Target: DUF493 domain-containing protein from Flavobacteriales (possibly a single domain of it): MEEFEGLKVQLEQTDFPQVYFFKFIVPNKNDNVARVSALYSSDTQVQMKPSSSGKFISMSAKQVMLSADEIISIYKKASAIEGIISL

Starting antibody Fv, with heavy and light chains each numbered sequentially: VH: EVKLEESGGGLVQPGGSMKLSCAASGFSFSHHPMDWVRQSPEKGLEWVAEIDDESDNYAIHYAESVKGRFTVSRDDSKSSVYLQMNSLRAEDTGIYYCSGAEFFYWGQGTLVTVSA VL: QVVLTQSPGIMSASPGEKVTITCSASSSVNYIYWFQQKPGTSPKLWIYSTDDRTSGVPARFRGSGSGTSYSLTISRMEAEDAATYYCQQYSNNIWTFGGGTKLEIK

In silico complex, binder last:
């Protein structure tokens, strides 16, 4: 999606490979936790923290990324999750 | 880009009524709760009302200070949330913000002045 | 309902000083949320769920605490940090804000 072009330009100013910190906040529905977890390799650990209202879950992960395009691919897949907030 | 734009504020006499609107774009409006928050010099920020999305059956909650006088509603087809304010009092004076997605998104606010 | 009491109400700090703003809850809460507001602008959600900085928040900001006692710390004050900071909590379907702390630069 063209909405990530600014982020891509910023990422291309950095060195790769790098450890990238992803943080997403999703509506607290069973499918969303699994959908966000599936964005990462099977070795990636995902940290989760529910909001005070219980309506959202903050999901954090660190993963080695080889290129700006790989990072953008994760954001594009995440954007298909209704109600997701990317931090 | 997320945008929230409040409208409908102005000057009103005590006991009067006013309806505020908030038009939203740039995020999945129908899948998020929407809130009204007001601000005055005397009280700072004060949460007013929340209306949940369809997955929570559009549940509504109010601050005690406005319960019975204010009504929050939403129209998902217009990506809009509304605040009907009745029996207005001087202490209702302030800037009214529309906020969404558990306060990640804010409008610029609309001024409501309740004065004789 | 839970009452949040912020301290101090107003304070000043020189560039480079450590700043600590406190938020005390009348009963135990799960998390505190922090907002930054500058004059003429809308509040910004600054710290999510006690200690998670939101996008664009400098690393010098740190939230901490539990139970009834929470704080927002700036390790080294910058001029751009001058603002009013509000804490907020959720319990029993109700959001409440603290009274705010106005932080000024010397």
């Amino acid at each position: 999606m063209e909405e990530f072009e600014g982020l891509k330009v910023q990422l291309e100013q950095t060195d790769f490979p790098q450890v990238y910190f992803f943080k997403f906040i999703v509506p607290n529905k069973n499918d969303n936790v699994a959908r966000v977890s599936a964005l990462y390799s099977s070795d990636t650990q995902v940290q989760m923290k529910p909001s005070s209202s219980g309506k959202f879950i903050s999901m954090s992960a660190k993963q080695v990324m080889l290129s700006a395009d790989e990072i953008i691919s994760i954001y594009k897949k995440a954007s298909a999750i209704e109600g997701i907030i990317s931090l | 880009e997320v945008k929230l734009e409040e409208s409908g504020g102005g000057l009103v006499q005590p006991g009067g009524s006013m309806k505020l609107s908030c038009a939203a774009s740039g995020f999945s409006f129908s899948h998020h709760p929407m809130d009204w928050v007001r601000q005055s010099p005397e009280k700072g920020l004060e949460w007013v009302a929340e209306i949940d999305d369809e997955s929570d059956n559009y549940a509504i909650h109010y601050a005690e200070s406005v319960k019975g006088r204010f009504t929050v509603s939403r129209d998902d087809s217009k990506s809009s949330v509304y605040l009907q304010m009745n029996s207005l009092r001087a202490e209702d004076t302030g800037i009214y913000y529309c906020s969404g997605a558990e306060f990640f998104y804010w409008g610029q606010g609309t001024l409501v002045t309740v004065s004789a | 309902q839970v009452v949040l009491t912020q301290s101090p109400g107003i304070m000043s700090a020189s560039p480079g000083e450590k700043v600590t703003i406190t938020c005390s809850a009348s009963s135990s809460v799960n998390y505190i949320y922090w907002f930054q507001q500058k004059p003429g602008t809308s509040p910004k959600l600054w710290i999510y769920s006690t200690d998670d900085r939101t996008s664009g928040v400098p690393a010098r900001f740190r939230g901490s605490g539990s139970g009834t006692s929470y704080s927002l710390t700036i390790s080294r004050m910058e001029a751009e940090d001058a603002a009013t900071y509000y804490c907020q909590q959720y319990s029993n379907n109700i959001w409440t804000f603290g009274g705010g702390t106005k932080l000024e630069i010397k």

Every structure and outcome here is a computed prediction, and none rests on a binding measurement.

## Step 1: heavy D52S and light Y90G

Heavy Asp52 in CDR-H2 forms a salt bridge with target Lys55, and light Tyr90 in CDR-L3 packs against target Ser52 and Ser53. The binder with D52S and Y90G is predicted to be a far weaker hit than the parent, meaning the best design so far, here the starting Fv.

No reliable bound structure emerges. Removing a charge and an aromatic ring together probably strips support from the target's Ser51–Lys55 loop, though the two losses cannot be separated. The parent stays.

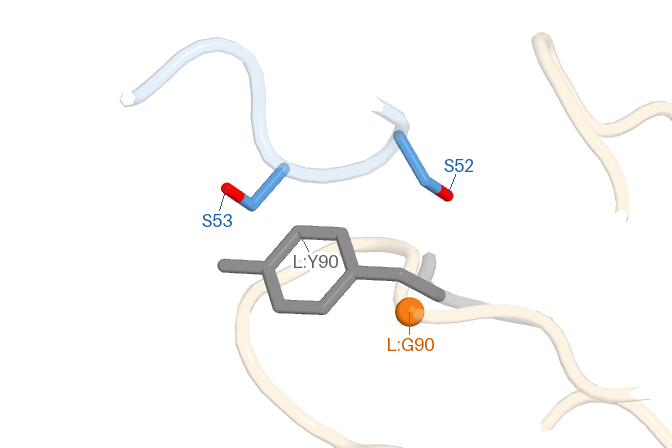
Light Y90G near target Ser52 and Ser53, with the old side chain gray, the new one orange and target residues blue. Throughout, dashed lines are the polar contacts of just the one model drawn; the text follows the consensus of the predictions, so the two can differ.

## Step 2: heavy E102I

Heavy Glu102 in CDR-H3 hydrogen-bonds to target Ser53 and lies against target Phe56. The predicted affinity of the E102I variant comes out far behind the parent's.

The complex is too uncertain to read contacts from. Isoleucine keeps a nonpolar surface, but its side chain cannot accept a hydrogen bond, which suggests that the carboxylate matters here. The mutation is dropped.

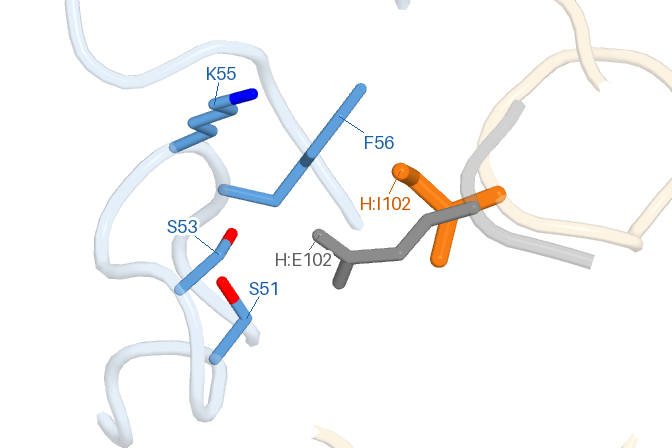
Heavy E102I with target Ser51, Ser53, Lys55 and Phe56.

## Step 3: heavy E102G and F104Y

Heavy Glu102 engages target Ser53 and Phe56, while heavy Phe104, also in CDR-H3, rests on target Ile25, Ile85 and Leu87. With E102G and F104Y, the design is likely a much poorer binder than the parent.

Again the Fv finds no dependable placement. Given step 2, losing the glutamate could be enough. The tyrosine hydroxyl may also sit badly on a hydrophobic patch, but this pair cannot show that. Neither mutation is kept.

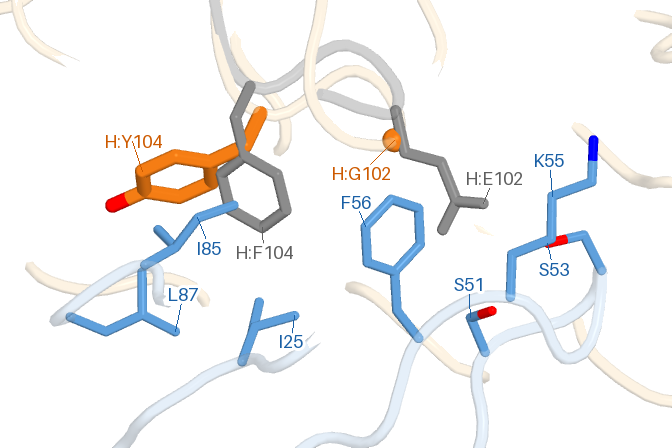
Heavy E102G and F104Y among target Ile25, Ser53, Phe56, Ile85 and Leu87.

## Step 4: heavy H31F

Heavy His31 in CDR-H1 both packs against target Glu82 and hydrogen-bonds to it. Grafting H31F onto the parent leaves its modelled grip on the target about the same.

Phe31 keeps the packing and gives up the hydrogen bond. That bond seems to be worth little, or the larger ring compensates for it. The parent keeps its histidine.

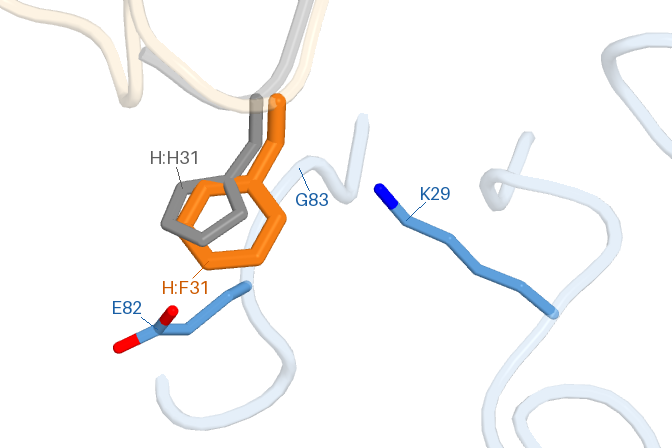
Heavy H31F beside target Lys29, Glu82 and Gly83.

## Step 5: light Y33T and W95H

Light Tyr33 in CDR-L1 packs on target Ser52 and hydrogen-bonds to its side chain and backbone. Light Trp95 in CDR-L3 only grazes target Ser53. The Y33T and W95H pair is a predicted regression from the parent.

Neither Thr33 nor His95 holds a lasting contact with the target. Threonine has a hydroxyl but probably lacks the reach to use it, although losing the bulk of Trp95 could also matter. Both are discarded.

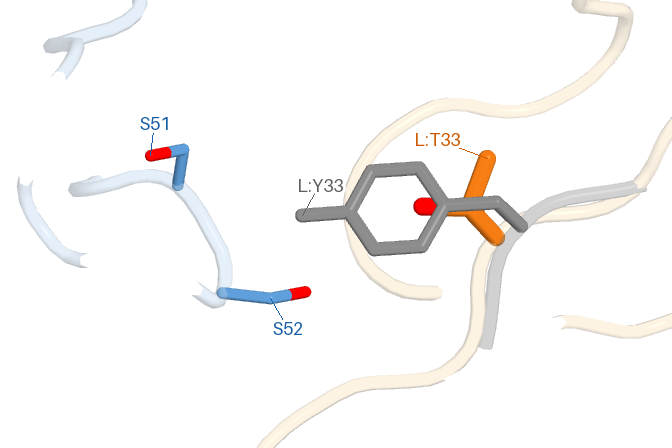
Light Y33T next to target Ser51 and Ser52.

## Step 6: light S55W

Light Ser55 in CDR-L2 makes only glancing contact with target Leu87. The computed verdict on S55W is beneficial.

Trp55 packs against target Ile85 and Leu87 and hydrogen-bonds to the backbone of target Ser86. An indole plausibly suits the target's C-terminal stretch because it combines a broad nonpolar face with an NH donor, covering surface that serine hardly reaches. This variant becomes the parent.

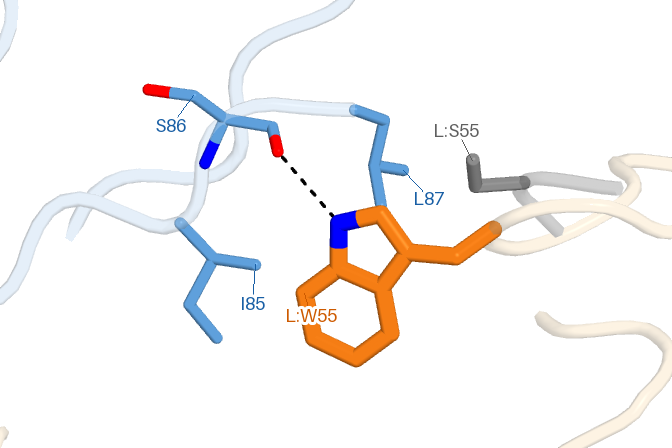
Light S55W alongside target Ile85, Ser86 and Leu87.

## Step 7: light Y33H and S49W

Light Tyr33 packs on target Ser52 and bonds to its backbone. Light Ser49 in CDR-L2 sits against target Lys49, with a backbone hydrogen bond between them. The binder with Y33H and S49W is expected to be a far weaker hit than the parent.

The prediction settles on no trustworthy complex. Histidine may fall short of target Ser52, as threonine does, and tryptophan may crowd an already close contact. Either could be responsible, and the parent stands.

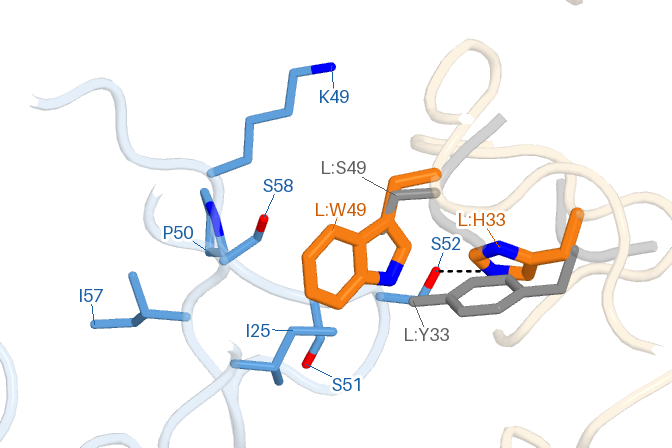
Light Y33H and S49W near target Ile25, Lys49, Ser52 and Ser58.

## Step 8: heavy H31F and light N30K

In the current parent, heavy His31 packs against target Glu82, and light Asn30 in CDR-L1 has no persistent target contact. The modelled affinity of the H31F and N30K variant comes out ahead.

Phe31 still packs on target Glu82, while Lys30 brushes target Pro50, Ser51 and Ser52. Heavy Ser28 loses a hydrogen bond to target Glu82. The neutral result for H31F in step 4 hints that lysine's reach helps, but that was on another parent, and these faint contacts explain little. Both mutations are carried forward.

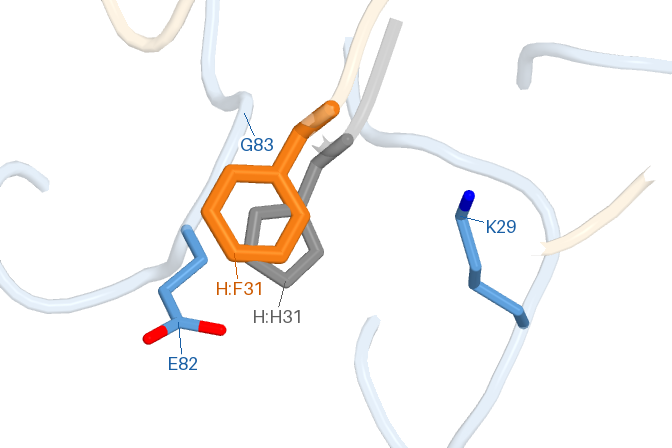
Heavy H31F with target Lys29, Glu82 and Gly83.

## Step 9: light R53Y

Light Arg53 in CDR-L2 makes a backbone hydrogen bond with target Lys23. With R53Y, the binder is likely on par with the parent.

Tyr53 only skims target Lys23 and Leu87. Elsewhere, heavy Glu102 gains a hydrogen bond to target Ser51, and light Tyr48 packs on target Ser58. These shifts may offset one another, or the arginine may simply contribute little. The mutation is not adopted.

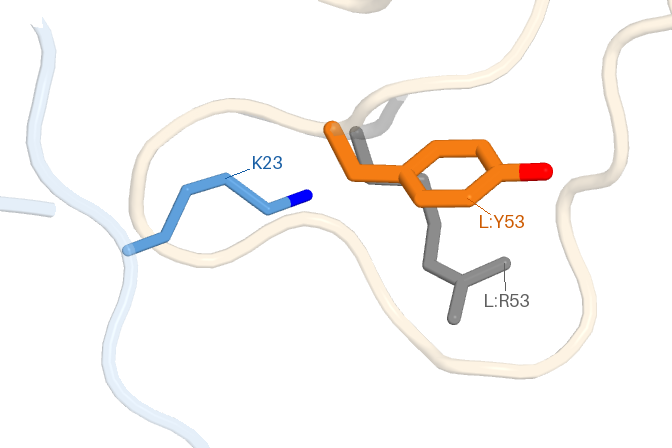
Light R53Y near target Lys23.

## Step 10: heavy F104L and Y105R

Heavy Phe104 covers target Ile25, Ile85 and Leu87, and its CDR-H3 neighbour Tyr105 just reaches target Ile85. Grafting F104L and Y105R onto the parent loosens its predicted grip.

Leu104 touches the same residues, and Arg105 still grazes target Ile85. However, light Trp55 loses its packing on target Ile85 and its bond to the target Ser86 backbone, and light Tyr48 loses its bond to target Ser58. New contacts from heavy Glu102 to target Ser51 and from light Thr54 to target Leu87 do not compensate. One or both rings may help organize this hydrophobic cluster. The parent is retained.

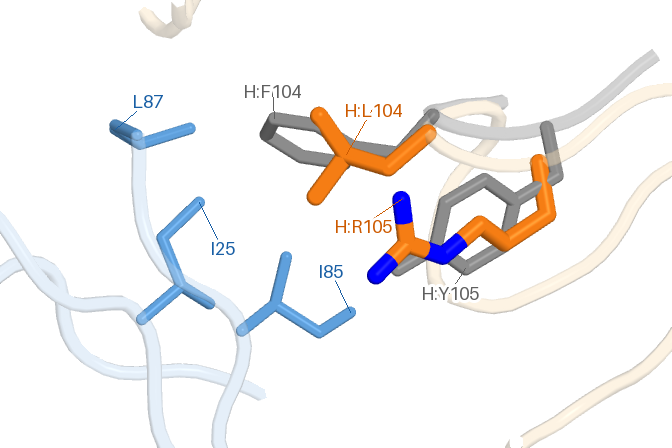
Heavy F104L and Y105R by target Ile25, Ile85 and Leu87.

## Step 11: light S49E

Light Ser49 meets target Lys49 through packing and a backbone hydrogen bond. S49E registers no real change from the parent in predicted binding.

Glu49 preserves both contacts and adds a hydrogen bond to target Ser58, while light Tyr48 loses its own bond to that serine. Light Lys30 gains bonds to the backbone of target Pro50 and Ser51. The glutamate forms no salt bridge with target Lys49, and trading partners at target Ser58 may bring no net gain. Serine stays.

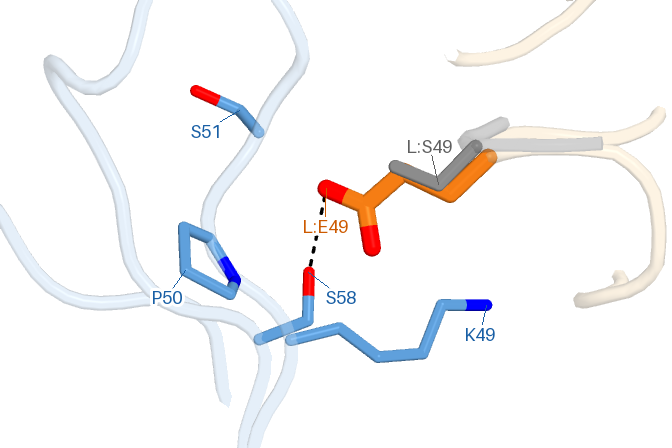
Light S49E with target Lys49, Pro50, Ser51 and Ser58.

## Step 12: heavy A101V

Heavy Ala101 in CDR-H3 is in marginal contact with target Ile85. For A101V, the computed verdict is detrimental.

Val101 packs on target Phe56 and Ile85, and heavy Glu102 picks up a bond to target Ser51. Yet heavy His32 comes off target Ile85, and heavy Ser55 off target Lys29. The branched side chain seems to make its contacts at the expense of its neighbours, as expected where space is tight. It is dropped.

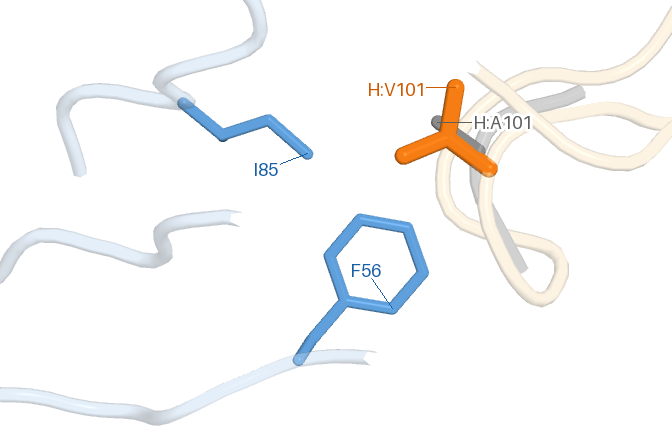
Heavy A101V with target Phe56 and Ile85.

## Step 13: heavy E102F and F104P

Heavy Glu102 bonds to target Ser53 and packs on target Phe56, and heavy Phe104 sits on target Ile25, Ile85 and Leu87. The binder with E102F and F104P is predicted to be a far weaker hit than the parent.

No credible binding mode results, as with the earlier replacements of Glu102. Proline also removes an aromatic ring and may distort CDR-H3, so the cause could be shared. Neither mutation goes forward.

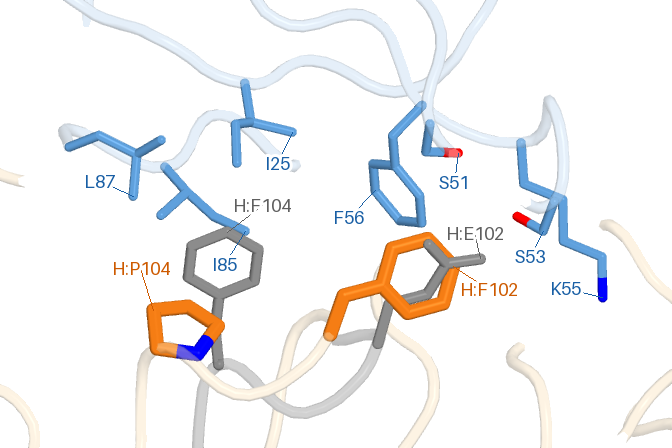
Heavy E102F and F104P among target Ile25, Ser53, Phe56, Ile85 and Leu87.

## Step 14: heavy D56N and Y105T

Heavy Asp56 in CDR-H2 lightly touches target Lys55, as heavy Tyr105 does target Ile85. The expected affinity of the D56N and Y105T variant falls far behind the parent's.

Neither new residue stays in contact with the target. Hydrogen bonds from heavy His32 to the target Gly83 backbone and from light Tyr48 to target Ser58 disappear, as does heavy Ser55 packing on target Lys29. Light Asp52 gains packing on target Lys23. The drop is large for such faint original contacts, so weaker charge attraction or lost loop support may be involved. Both mutations are set aside.

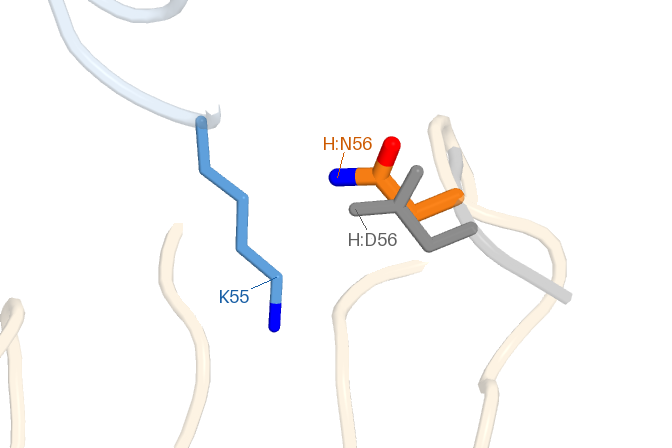
Heavy D56N near target Lys55.

## Step 15: heavy A101G

The methyl group of heavy Ala101 lies at the edge of target Ile85. With A101G, the design is likely a better binder than the parent.

Gly101 only brushes target Phe56 and Ile85, but heavy Tyr105 now packs on target Ile85. Heavy Ser28 bonds to the target Gly83 backbone and heavy Glu102 to target Ser51, while heavy Ser55 loses a bond to target Lys29. Read with step 12, this suggests that less bulk, or a more flexible backbone, lets the neighbours settle closer. The variant becomes the parent.

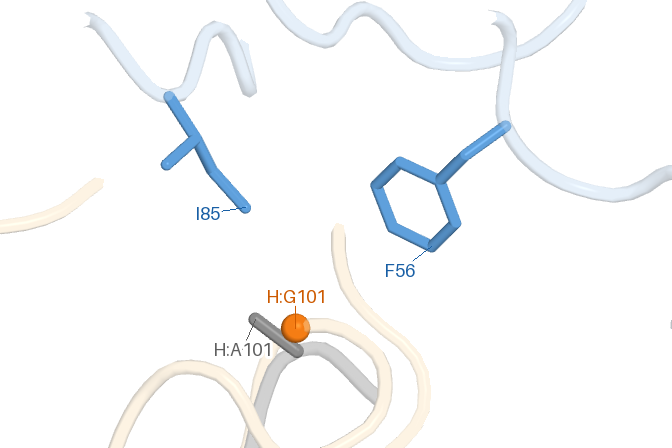
Heavy A101G with target Phe56 and Ile85.

## Step 16: light R53Y

Light Arg53 retains its backbone hydrogen bond with target Lys23 in the new parent. Grafting R53Y onto this background leaves the modelled grip essentially unchanged.

Tyr53 keeps the bond this time. Heavy Ser55 regains its bond to target Lys29, and light Tyr33 loses one to target Ser52. As in step 9, the side chain here appears to matter little. Arginine remains.

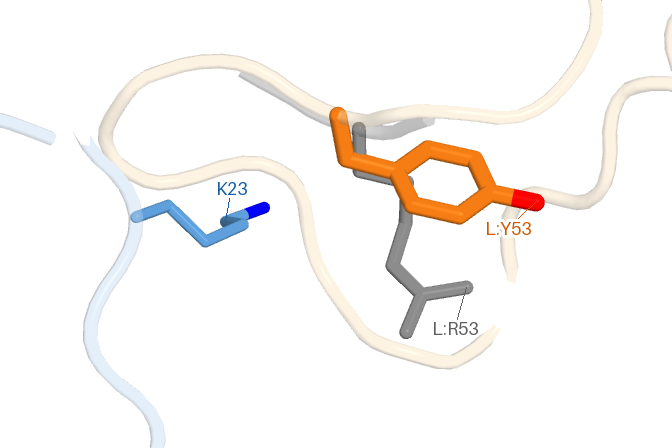
Light R53Y beside target Lys23.

## Step 17: heavy Y105F

Heavy Tyr105 packs against target Ile85. In predicted binding, Y105F amounts to no clear change from the parent.

Phe105 packs the same way, and heavy Ser55 gains a bond to target Lys29. The hydroxyl looks dispensable. The ring may matter more, though steps 10 and 14 remove it only alongside other mutations. The parent stays.

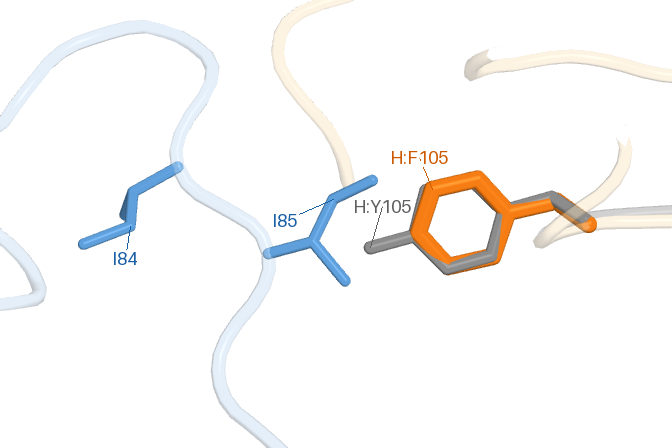
Heavy Y105F next to target Ile84 and Ile85.

## Step 18: light Y90F

Light Tyr90 lies against target Ser52 and Ser53. The computed verdict on Y90F is inconsequential.

Phe90 keeps both contacts, so the ring probably does the work even against these polar residues. Tyrosine is retained.

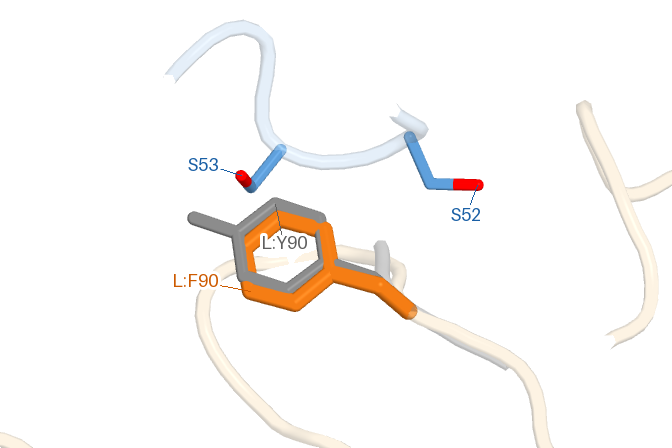
Light Y90F with target Ser52 and Ser53.

## The resulting design

The best design carries heavy H31F and A101G with light N30K and S55W. It is predicted to bind far better than the starting Fv, with a confidently modelled interface.

Final sequence: VH: EVKLEESGGGLVQPGGSMKLSCAASGFSFSFHPMDWVRQSPEKGLEWVAEIDDESDNYAIHYAESVKGRFTVSRDDSKSSVYLQMNSLRAEDTGIYYCSGGEFFYWGQGTLVTVSA VL: QVVLTQSPGIMSASPGEKVTITCSASSSVKYIYWFQQKPGTSPKLWIYSTDDRTWGVPARFRGSGSGTSYSLTISRMEAEDAATYYCQQYSNNIWTFGGGTKLEIK

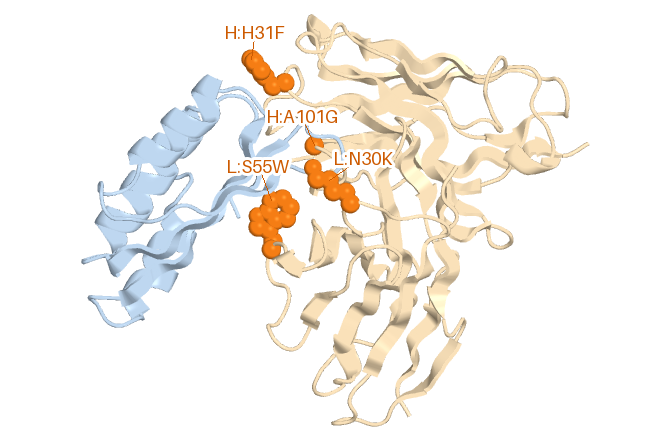
The whole final complex, with the target pale blue, the binder pale orange and side chains that differ from the start as orange spheres.

## What the target wants

The predictions favor aromatic cover over target Ile25, Ile85 and Leu87, supplied by heavy Phe104, light Tyr48, light Trp55 and either tyrosine or phenylalanine at heavy 105. They favor glycine at heavy 101, which seems to leave room for heavy His32 and Tyr105 around target Ile85.

At target Ser51–Ser53, the favored arrangement has heavy Glu102 accepting hydrogen bonds while it packs on target Phe56, with tyrosines at light 31 and 33 and an aromatic ring at light 90. Acidic residues meet the target's lysines: heavy Glu50 and Asp52 pair with Lys55, and light Asp51 and Asp52 with Lys49. Heavy Phe31 and light Lys30 are favored as a pair, while light 53 tolerates tyrosine and light 49 glutamate.

The predictions argue most directly against replacing heavy Glu102 or adding bulk at heavy 101. On the weaker evidence of paired mutations, they also disfavor removing the interface's aromatic rings, neutralizing the CDR-H2 aspartates or placing tryptophan at light 49.